The target was a BLUF domain-containing protein from Comamonas.

Target sequence: MPQKLQCCLYHSELDPEALVVCVPDILKEARRFNKAHQITGLLMFDGHRFAQYIEGPPDIVELLIDKLYNDPRHANFTQQYNALRTCDRLFPSWSMAYVLLEGDNPLRVITSLRGDLAMKKLEKMVPDLNFD

Starting minibinder sequence: SFTSEETREILTAFFRIMGEAQKHKTKEDTRKFLEEELKEAKKRGNKLEILVVKELLENIEDYFYFN

Backbone model:
């Protein structure tokens, strides 16, 4: 059923100088937050770069983006798309779906796009990621 | 704390294991998958993979959404 969702796509890089003390605790907290606040999405990692899509209530999405922007574990945060849409969720059953991408520079194309082109590329990728 | 390379290895292991585990529809199937992953990680002696799988098993309801 279509609803008003803030939809955001961004990428970042793993900071090679970051020290991570409690990685599992931080990931668990992020997932609990998303579930409690009706945030769904996808997080892709290729060993060096992250690409993340989130969708949910506008005020909560803005808060989460601020937290992610200030997270010291990654660098070069780049927002690629951020818009209020009336749409169905791309990830209705996933507080966060995780994908490891392998191969040579597998995030090259989607991280090079902005605006509607970036969102359309993501939508084309979703069937290939084999989610329910 | 972990070094930069250990952090990369932990994250790579997390995304690999979670990416497969999240495809299971029930808690019981997810636990069974993770238990097999733990067995394999122990055979390899991979301390970072063991850490990741134990975290997922110990907090399965926090990491997985079952309808």
């Amino acid at each position: 059923m279509p609803q008003k969702l803030q939809c955001c796509l961004y990428h970042s890089e793993l900071d090679p100088e970051a020290l991570v003390v409690c990685v599992p605790d931080i990931l668990k907290e992020a997932r609990r937050f998303n579930k409690a606040h009706q945030i769904t999405g996808l997080l892709m990692f290729d060993g060096h770069r992250f690409a993340q899509y989130i969708e949910g209530p506008p005020d909560i999405v803005e808060l989460l983006i601020d937290k992610l922007y200030n997270d010291p574990r990654h660098a070069n945060f780049t927002q690629q798309y951020n818009a209020l849409r009336t749409c169905d969720r791309l990830f209705p059953s996933w507080s966060m779906a995780y994908v490891l991408l392998e191969g040579d520079n597998p995030l090259r194309v989607i991280t090079s796009l902005r605006g509607d082109l970036a969102m359309k590329k993501l939508e084309k990728m979703v069937p290939d990621l084999n989610f329910d | 704390s972990f070094t930069s390379e250990e952090t990369r290895e932990i994250l790579t292991a997390f995304f690999r294991i979670m990416g497969e585990a999240q495809k299971h529809k029930t808690k019981e199937d997810t636990r069974k998958f993770l238990e097999e992953e733990l067995k394999e990680a122990k055979k390899r002696g991979n301390k970072l993979e063991i850490l990741v799988v134990k975290e997922l098993l110990e907090n399965i309801e926090d990491y997985f959404y079952f309808n």

All structures and binding effects described here came from computation, and none was checked by experiment.

The first design combined Thr12Ile and Phe64Tyr, which our calculations indicated favored complex formation. In the binder's first helix, Thr12 had rested against target Leu100. Isoleucine, which offers more nonpolar surface, kept that contact and also reached target Gly47. In the C-terminal loop, Phe64 had only grazed target Arg31, whereas Tyr64 hydrogen-bonded to it through the backbone, and binder Asp62 and Tyr65 bonded to the same arginine. Either mutation could have supplied the gain. Both were carried forward, and this design became the incumbent, the best so far.

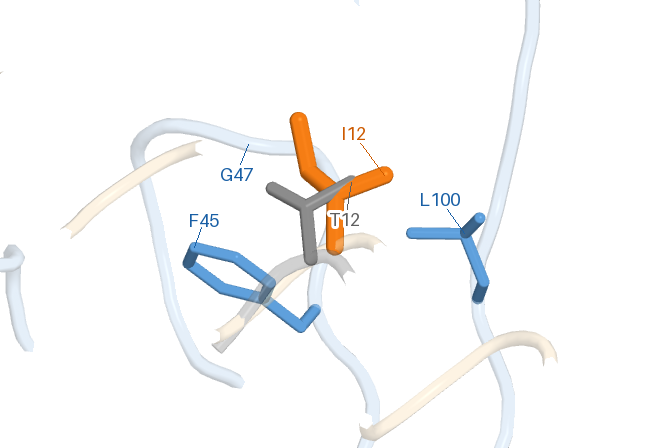
Thr12Ile is shown with the old side chain in gray, the new one in orange, and target Phe45, Gly47 and Leu100 in blue. The close-ups each come from a single predicted structure, whose polar contacts are dashed; the discussion ignores those that don't recur across predictions.

In silico, the affinity of the Thr7Glu and Tyr63Gln design was on par with the incumbent's. Position 7, in the first helix, traded contacts with target Leu14 and Val20 for one with Leu19. In the binder's terminal loop, Tyr63 had engaged target Pro24, Lys28 and Arg31, while glutamine merely brushed Lys35. The tyrosine therefore seemed dispensable, although new contacts from the first helix may have compensated. The incumbent was retained.

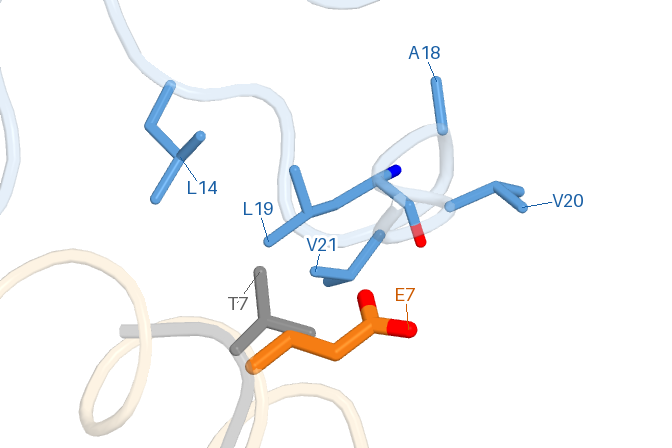
Thr7Glu is shown with target Leu14, Leu19 and Val20.

Binding after Ile12Asn and Phe15Ile was predicted to be far weaker, and no reliable complex emerged. Binder Phe15, in the first helix, had nestled among Leu43, Phe45, Phe50, Tyr98 and Leu100 on the target's strands. Isoleucine is hydrophobic but probably could not fill the space of a flat ring, while asparagine put a polar group where Ile12 had met target Leu100.

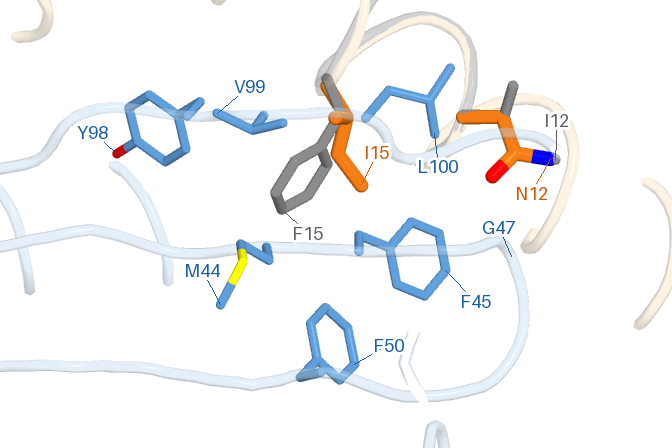
Phe15Ile and Ile12Asn are laid onto the earlier design's pose beside target Phe45, Gly47, Phe50 and Leu100.

What Arg16Lys, Gln22Leu and Glu55Gln did to modeled binding was reduce it sharply. Binder position 16 remained marginal. Further along the first helix, Gln22 had hydrogen-bonded to the backbone of target Tyr98, which leucine's side chain cannot do, though it lay against Trp94 and Ala97. In the third helix, Glu55Gln removed a salt bridge to target Lys28 along with a like-charge approach to Asp25. The lost polar interactions plausibly outweighed that relief.

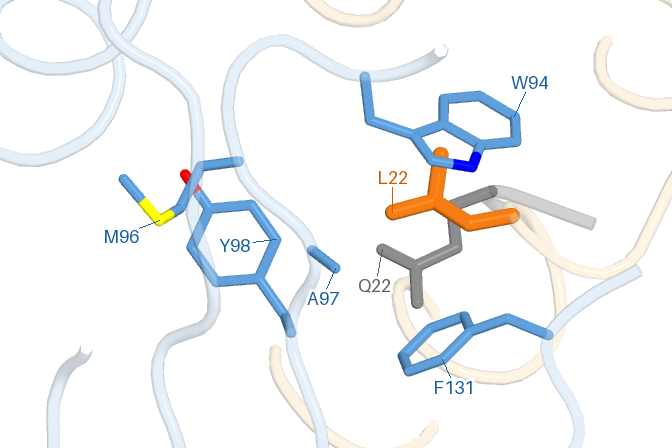
Gln22Leu is shown with target Trp94, Ala97 and Tyr98.

Our calculations indicated that Arg8Ser and Gln22Arg strongly disfavored complex formation, leaving the binder without a convincing placement. Arg8, in the first helix, had lain along the target's Gly47 and His48 loop, which serine was probably too short to reach. At binder position 22, a longer, charged side chain may have fitted poorly against the target backbone.

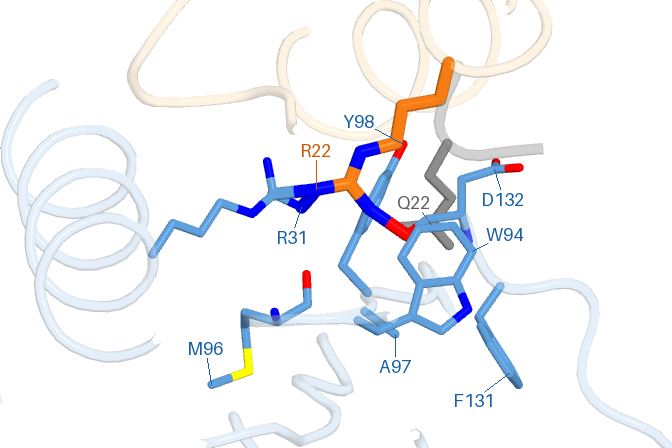
Gln22Arg is shown with target Trp94, Ala97, Tyr98 and Asp132.

With Asp62Trp, Tyr63Asp, Tyr64Asp and Tyr65Arg, computed affinity stayed about level with the incumbent's. At the end of the binder's third helix, Trp62 gave up a salt bridge to target Arg32 and leaned on Leu27 and Arg31. In the following loop, Asp63 and Arg65 touched target Trp94, and Asp64 hydrogen-bonded to Ser95, replacing the tyrosines' bonds around Arg31. Such tolerance suggested an adaptable edge of the interface. None of these mutations was kept.

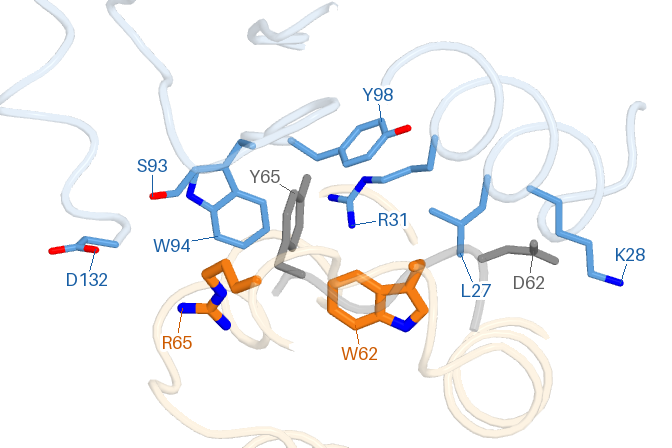
Tyr65Arg and Asp62Trp are shown with target Leu27, Arg31 and Trp94.

After Thr7Met, Arg16Met and Tyr64Trp, binding was expected to be much weaker. Binder Met7 lost threonine's hold on target Leu14 and Val20, and Trp64 lost the backbone bond to target Arg31, although Met16 settled against target Leu100. Since similar contacts had been surrendered earlier without penalty, they did not readily explain so large a decline.

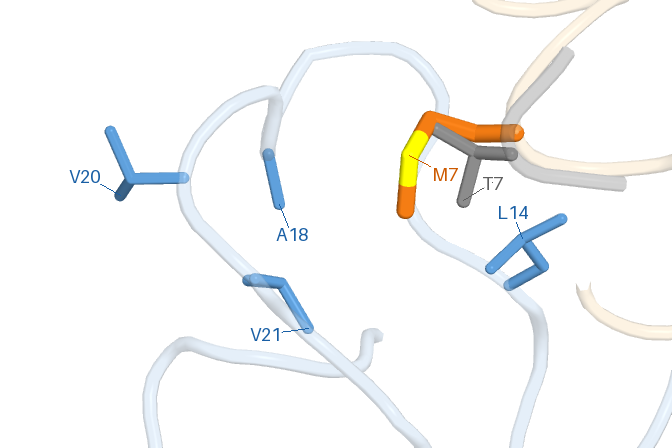
Thr7Met is shown with target Leu14 and Val20.

The modeled effect of Phe15Tyr and Arg16Tyr was a large reduction in binding. Binder Tyr15 occupied much the same site as phenylalanine, adding target Met44 and Val99 but losing Phe50, and Tyr16 made firmer contact with target Leu100. Burying a hydroxyl among nonpolar residues without a hydrogen-bond partner is costly and may have been responsible, though the second tyrosine could not be excluded.

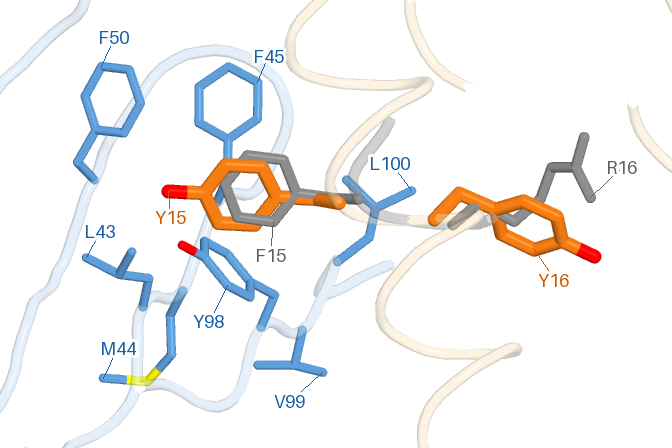
Phe15Tyr and Arg16Tyr are shown with target Leu43, Phe45, Phe50 and Leu100.

The calculations indicated that Ile10Val and Gln22Ala markedly disfavored the complex. In the first helix, Val10 preserved isoleucine's contact with target Val20. Ala22, however, touched only target Trp94, giving up the packing on Ala97 and Tyr98 and the backbone hydrogen bond. This made the loss of glutamine the likelier cause.

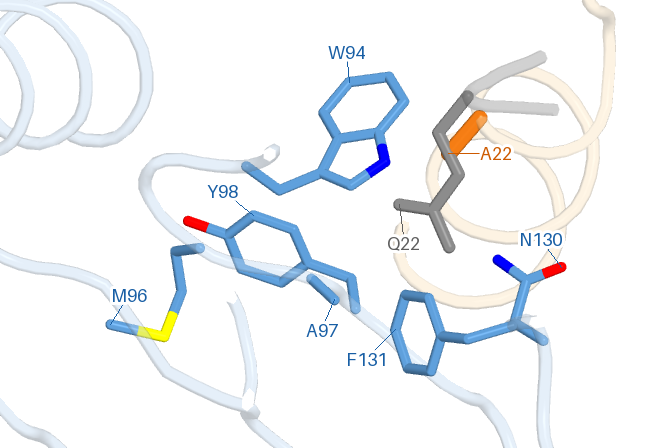
Gln22Ala is shown with target Trp94, Ala97 and Tyr98.

In silico, the affinity of the Leu11Pro, Phe14Trp and Arg16Ile design fell far below the incumbent's, and its position on the target was uncertain. Binder Leu11 had fitted against target Leu14, Val23 and Phe45, and Phe14 against Leu27 and Tyr98, while Arg16 had contributed little. Proline in mid-helix interrupts backbone hydrogen bonding and could have distorted this whole binding face. The larger tryptophan may also have crowded it.

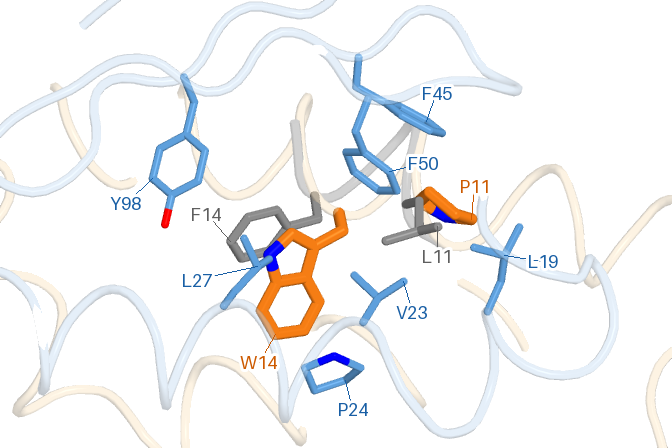
Leu11Pro and Phe14Trp are shown with target Val23, Leu27, Phe45 and Tyr98.

Binding after Gln22Tyr and Tyr65Trp was predicted to be weaker. Binder Tyr22 kept a hydrogen bond to the backbone of target Tyr98 and added contacts with Trp94 and Phe131. Trp65 retained only target Trp94, losing tyrosine's bonds to Arg31, Met96 and Ala97. The decline was milder than in the earlier designs altering position 22, consistent with the bond to Tyr98 being valuable.

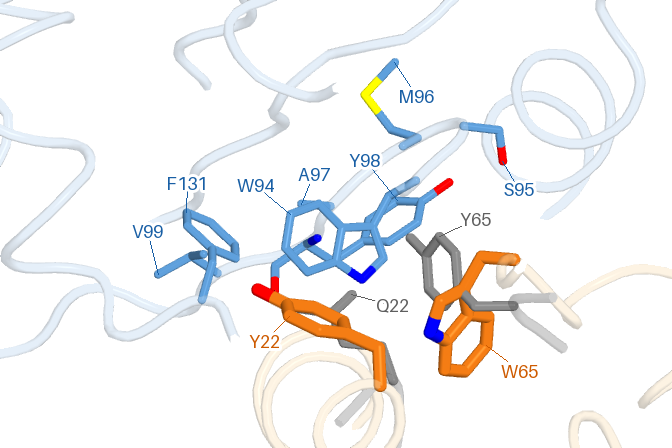
Gln22Tyr and Tyr65Trp are shown with target Trp94, Met96, Tyr98 and Phe131.

What Ser4Met and Phe15Glu did to predicted binding was reduce it severely, with no dependable docking. Near the start of the first helix, methionine removed the hydroxyl with which Ser4 had bonded to the backbone of target Pro16. Probably more serious, glutamate brought a charge to the hydrophobic site of binder Phe15, where shedding its water would be expensive.

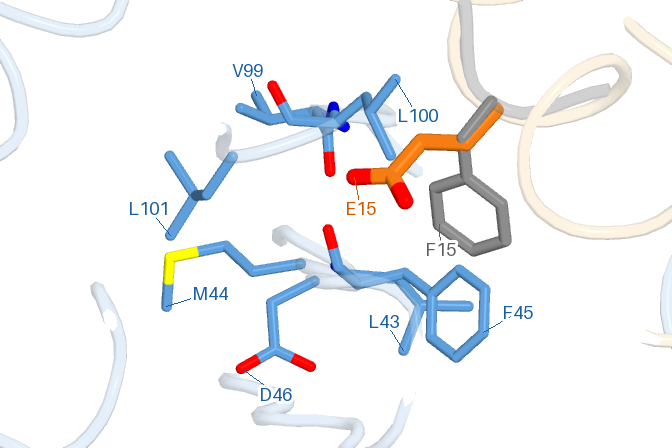
Phe15Glu is laid onto the earlier design's pose beside target Leu43, Phe45 and Leu100.

Our calculations indicated that Phe2Val and Ile10Thr disfavored complex formation. Phe2, in the binder's N-terminal loop, and Ile10 had both touched target Val20. Val2 made no lasting contact, and the more polar Thr10 met target Val23 instead. Reduced hydrophobic cover over the target's Val20 loop was a reasonable explanation.

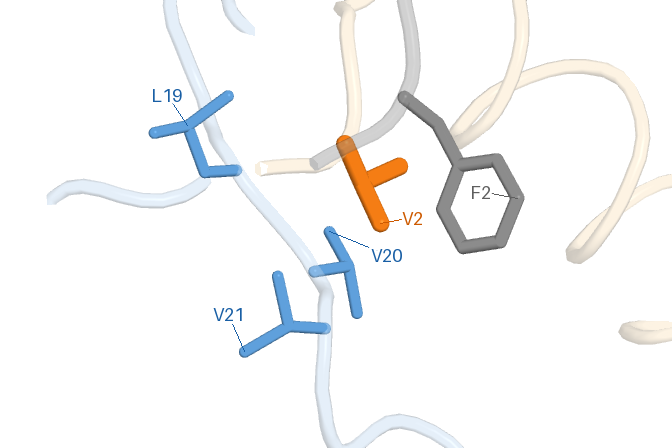
Phe2Val is shown with target Leu19, Val20 and Val21.

Computed affinity declined steeply with Ser1Arg, Arg8Ile, Phe15Asp and Phe66Trp, and no trustworthy bound arrangement was found. Binder Ser1 and Phe66, in the terminal loops, had scarcely reached the target. Suspicion therefore fell on the first helix, where branched isoleucine replaced the long arginine beside target Gly47 and His48, and a short, charged aspartate replaced the buried ring.

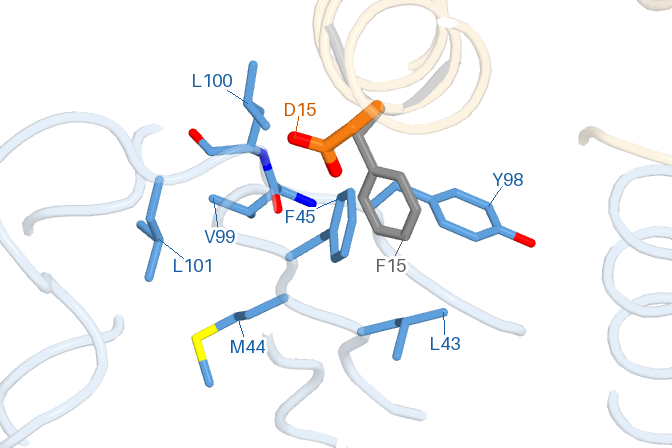
Phe15Asp is laid onto the earlier design's pose beside target Leu43, Phe45, Tyr98 and Leu100.

Binding after Arg8Lys, Gln22Val and Tyr63Met was expected to be far weaker. Binder Lys8 kept the positive charge and the contact with target Gly47 but lost His48. Val22 touched target Trp94 without bonding to Tyr98, and Met63 abandoned the target helix bearing Lys28 and Arg31. Because Tyr63 had been replaced before without evident cost, positions 8 and 22 seemed more likely to matter.

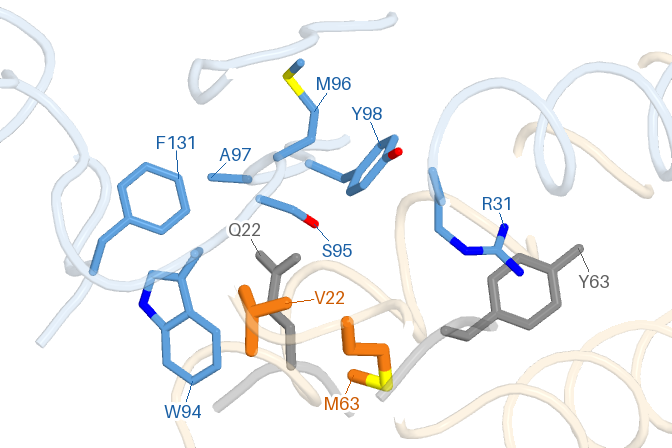
Gln22Val and Tyr63Met are shown with target Arg31, Trp94 and Tyr98.

The effect of Arg8Met, Met18Leu and Tyr64Lys on modeled binding was a large loss. Binder Met8, like lysine, reached target Gly47 but not His48. Leu18 still met target Tyr98 from the first helix, while Lys64 lost the backbone bond to target Arg31. The binder also shifted, separating its Phe14 from target Tyr98 and its Gln22 from Ala97, so the damage may have spread beyond the mutated sites.

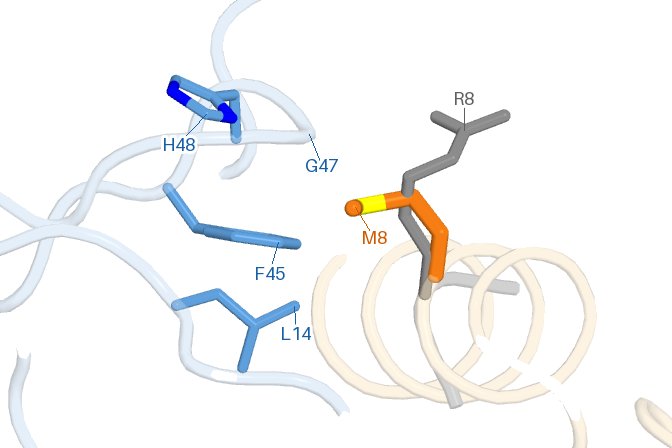
Arg8Met is shown with target Leu14, Gly47 and His48.

The calculations indicated that Glu55Ser, Asn59Glu, Asp62Glu and Tyr63Gln together favored complex formation. Binder Ser55 stayed against target Pro24, giving up the salt bridge to Lys28 but no longer placing a negative charge near Asp25. Further along the third helix, Glu59 exchanged asparagine's hydrogen bond to target Lys28 for a salt bridge to Arg31. Glu62 paired with target Lys28 as well as Arg32, while Gln63 largely withdrew from the interface. The acidic groups thus appeared better matched to the target's basic patch, although no single mutation could be credited. All four entered the new incumbent.

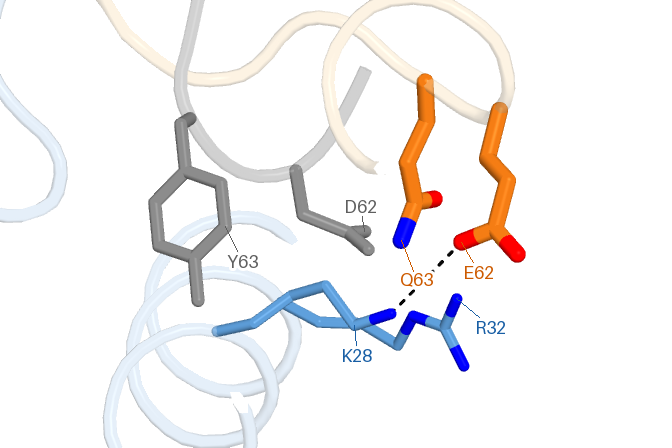
Asp62Glu and Tyr63Gln are shown with target Lys28 and Arg32, with the old binder laid onto the new pose.

In silico, the Ser4Pro, His24Phe and Tyr65Ser design improved on that incumbent's affinity. Binder Pro4 still rested on target Pro16 but lost serine's hydrogen bond. Loop position 24 had no stable target contact before or after, and Ser65 released target Arg32 and Lys35. Elsewhere, binder Thr7 gained target Leu19 and Phe14 gained Pro24. The mutated residues' own contacts did not explain the improvement, though proline, well tolerated at the start of a helix, may have steadied it. All three mutations were carried forward.

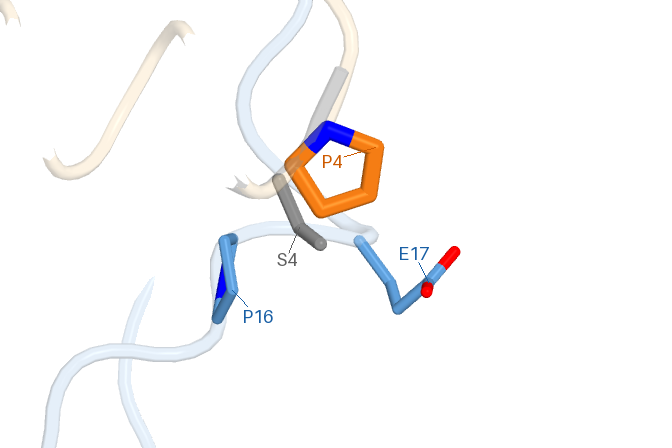
Ser4Pro is shown with target Pro16 and Glu17.

Binding after Lys23Glu, Leu51Pro and Glu59Asp was predicted to be weaker. At the end of the first helix, Glu23 lay against target Trp94 and Phe131 but lost lysine's hydrogen bond to the backbone of Asn130. Pro51 gave up leucine's contact with target Pro24 and may have strained the binder's third helix. Asp59 preserved the salt bridge to target Arg31, making it the least likely cause.

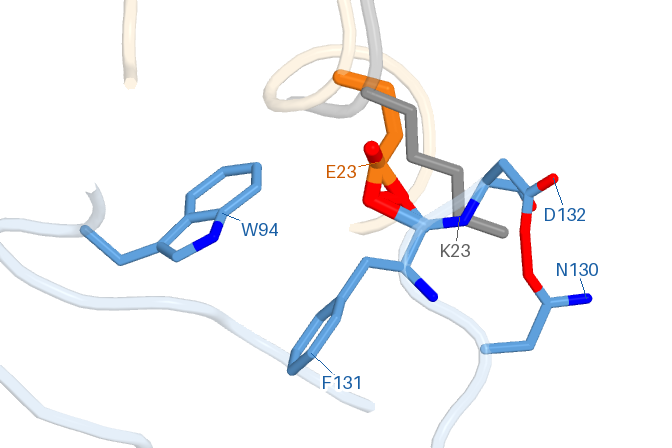
Lys23Glu is shown with target Trp94, Asn130 and Phe131.

The best design overall therefore carried Ser4Pro, Thr12Ile, His24Phe, Glu55Ser, Asn59Glu, Asp62Glu, Tyr63Gln, Phe64Tyr and Tyr65Ser. It was predicted to bind far better than the starting design, through a confidently modeled interface.

Its sequence was: SFTPEETREILIAFFRIMGEAQKFKTKEDTRKFLEEELKEAKKRGNKLEILVVKSLLEEIEEQYSFN

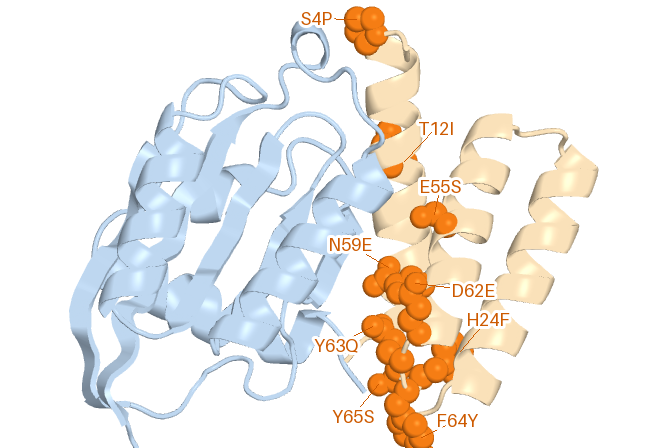
The whole final complex is shown with the target in pale blue, the binder in pale orange, and side chains that differ from the start as orange spheres.

Although mutations were always tested in groups, the predictions consistently favored an intact first helix with a hydrophobic face. Binder Phe15 filled the site formed by target Leu43, Phe45, Phe50, Tyr98 and Leu100, supported by binder Ile10, Leu11, Ile12, Phe14 and Met18. Polar residues flanked this core, with binder Arg8 bonding to the backbone of target Gly47, Gln22 to that of Tyr98, and Lys23 to that of Asn130. Every design that replaced binder Arg8, Phe15 or Gln22 fared worse, even with close substitutes.

On the third helix, the predictions favored leucine at position 51 and a small neutral residue at 55, both against target Pro24, and acidic residues at 59 and 62 toward the target's basic patch. Of these two, only Glu59 kept its salt bridge, to target Arg31, in the final model. The binder's C-terminal loop accepted varied side chains. The features to avoid were a charge, a hydroxyl or a smaller side chain at binder position 15, loss of the hydrogen bond from position 22, and proline within a helix rather than at its start.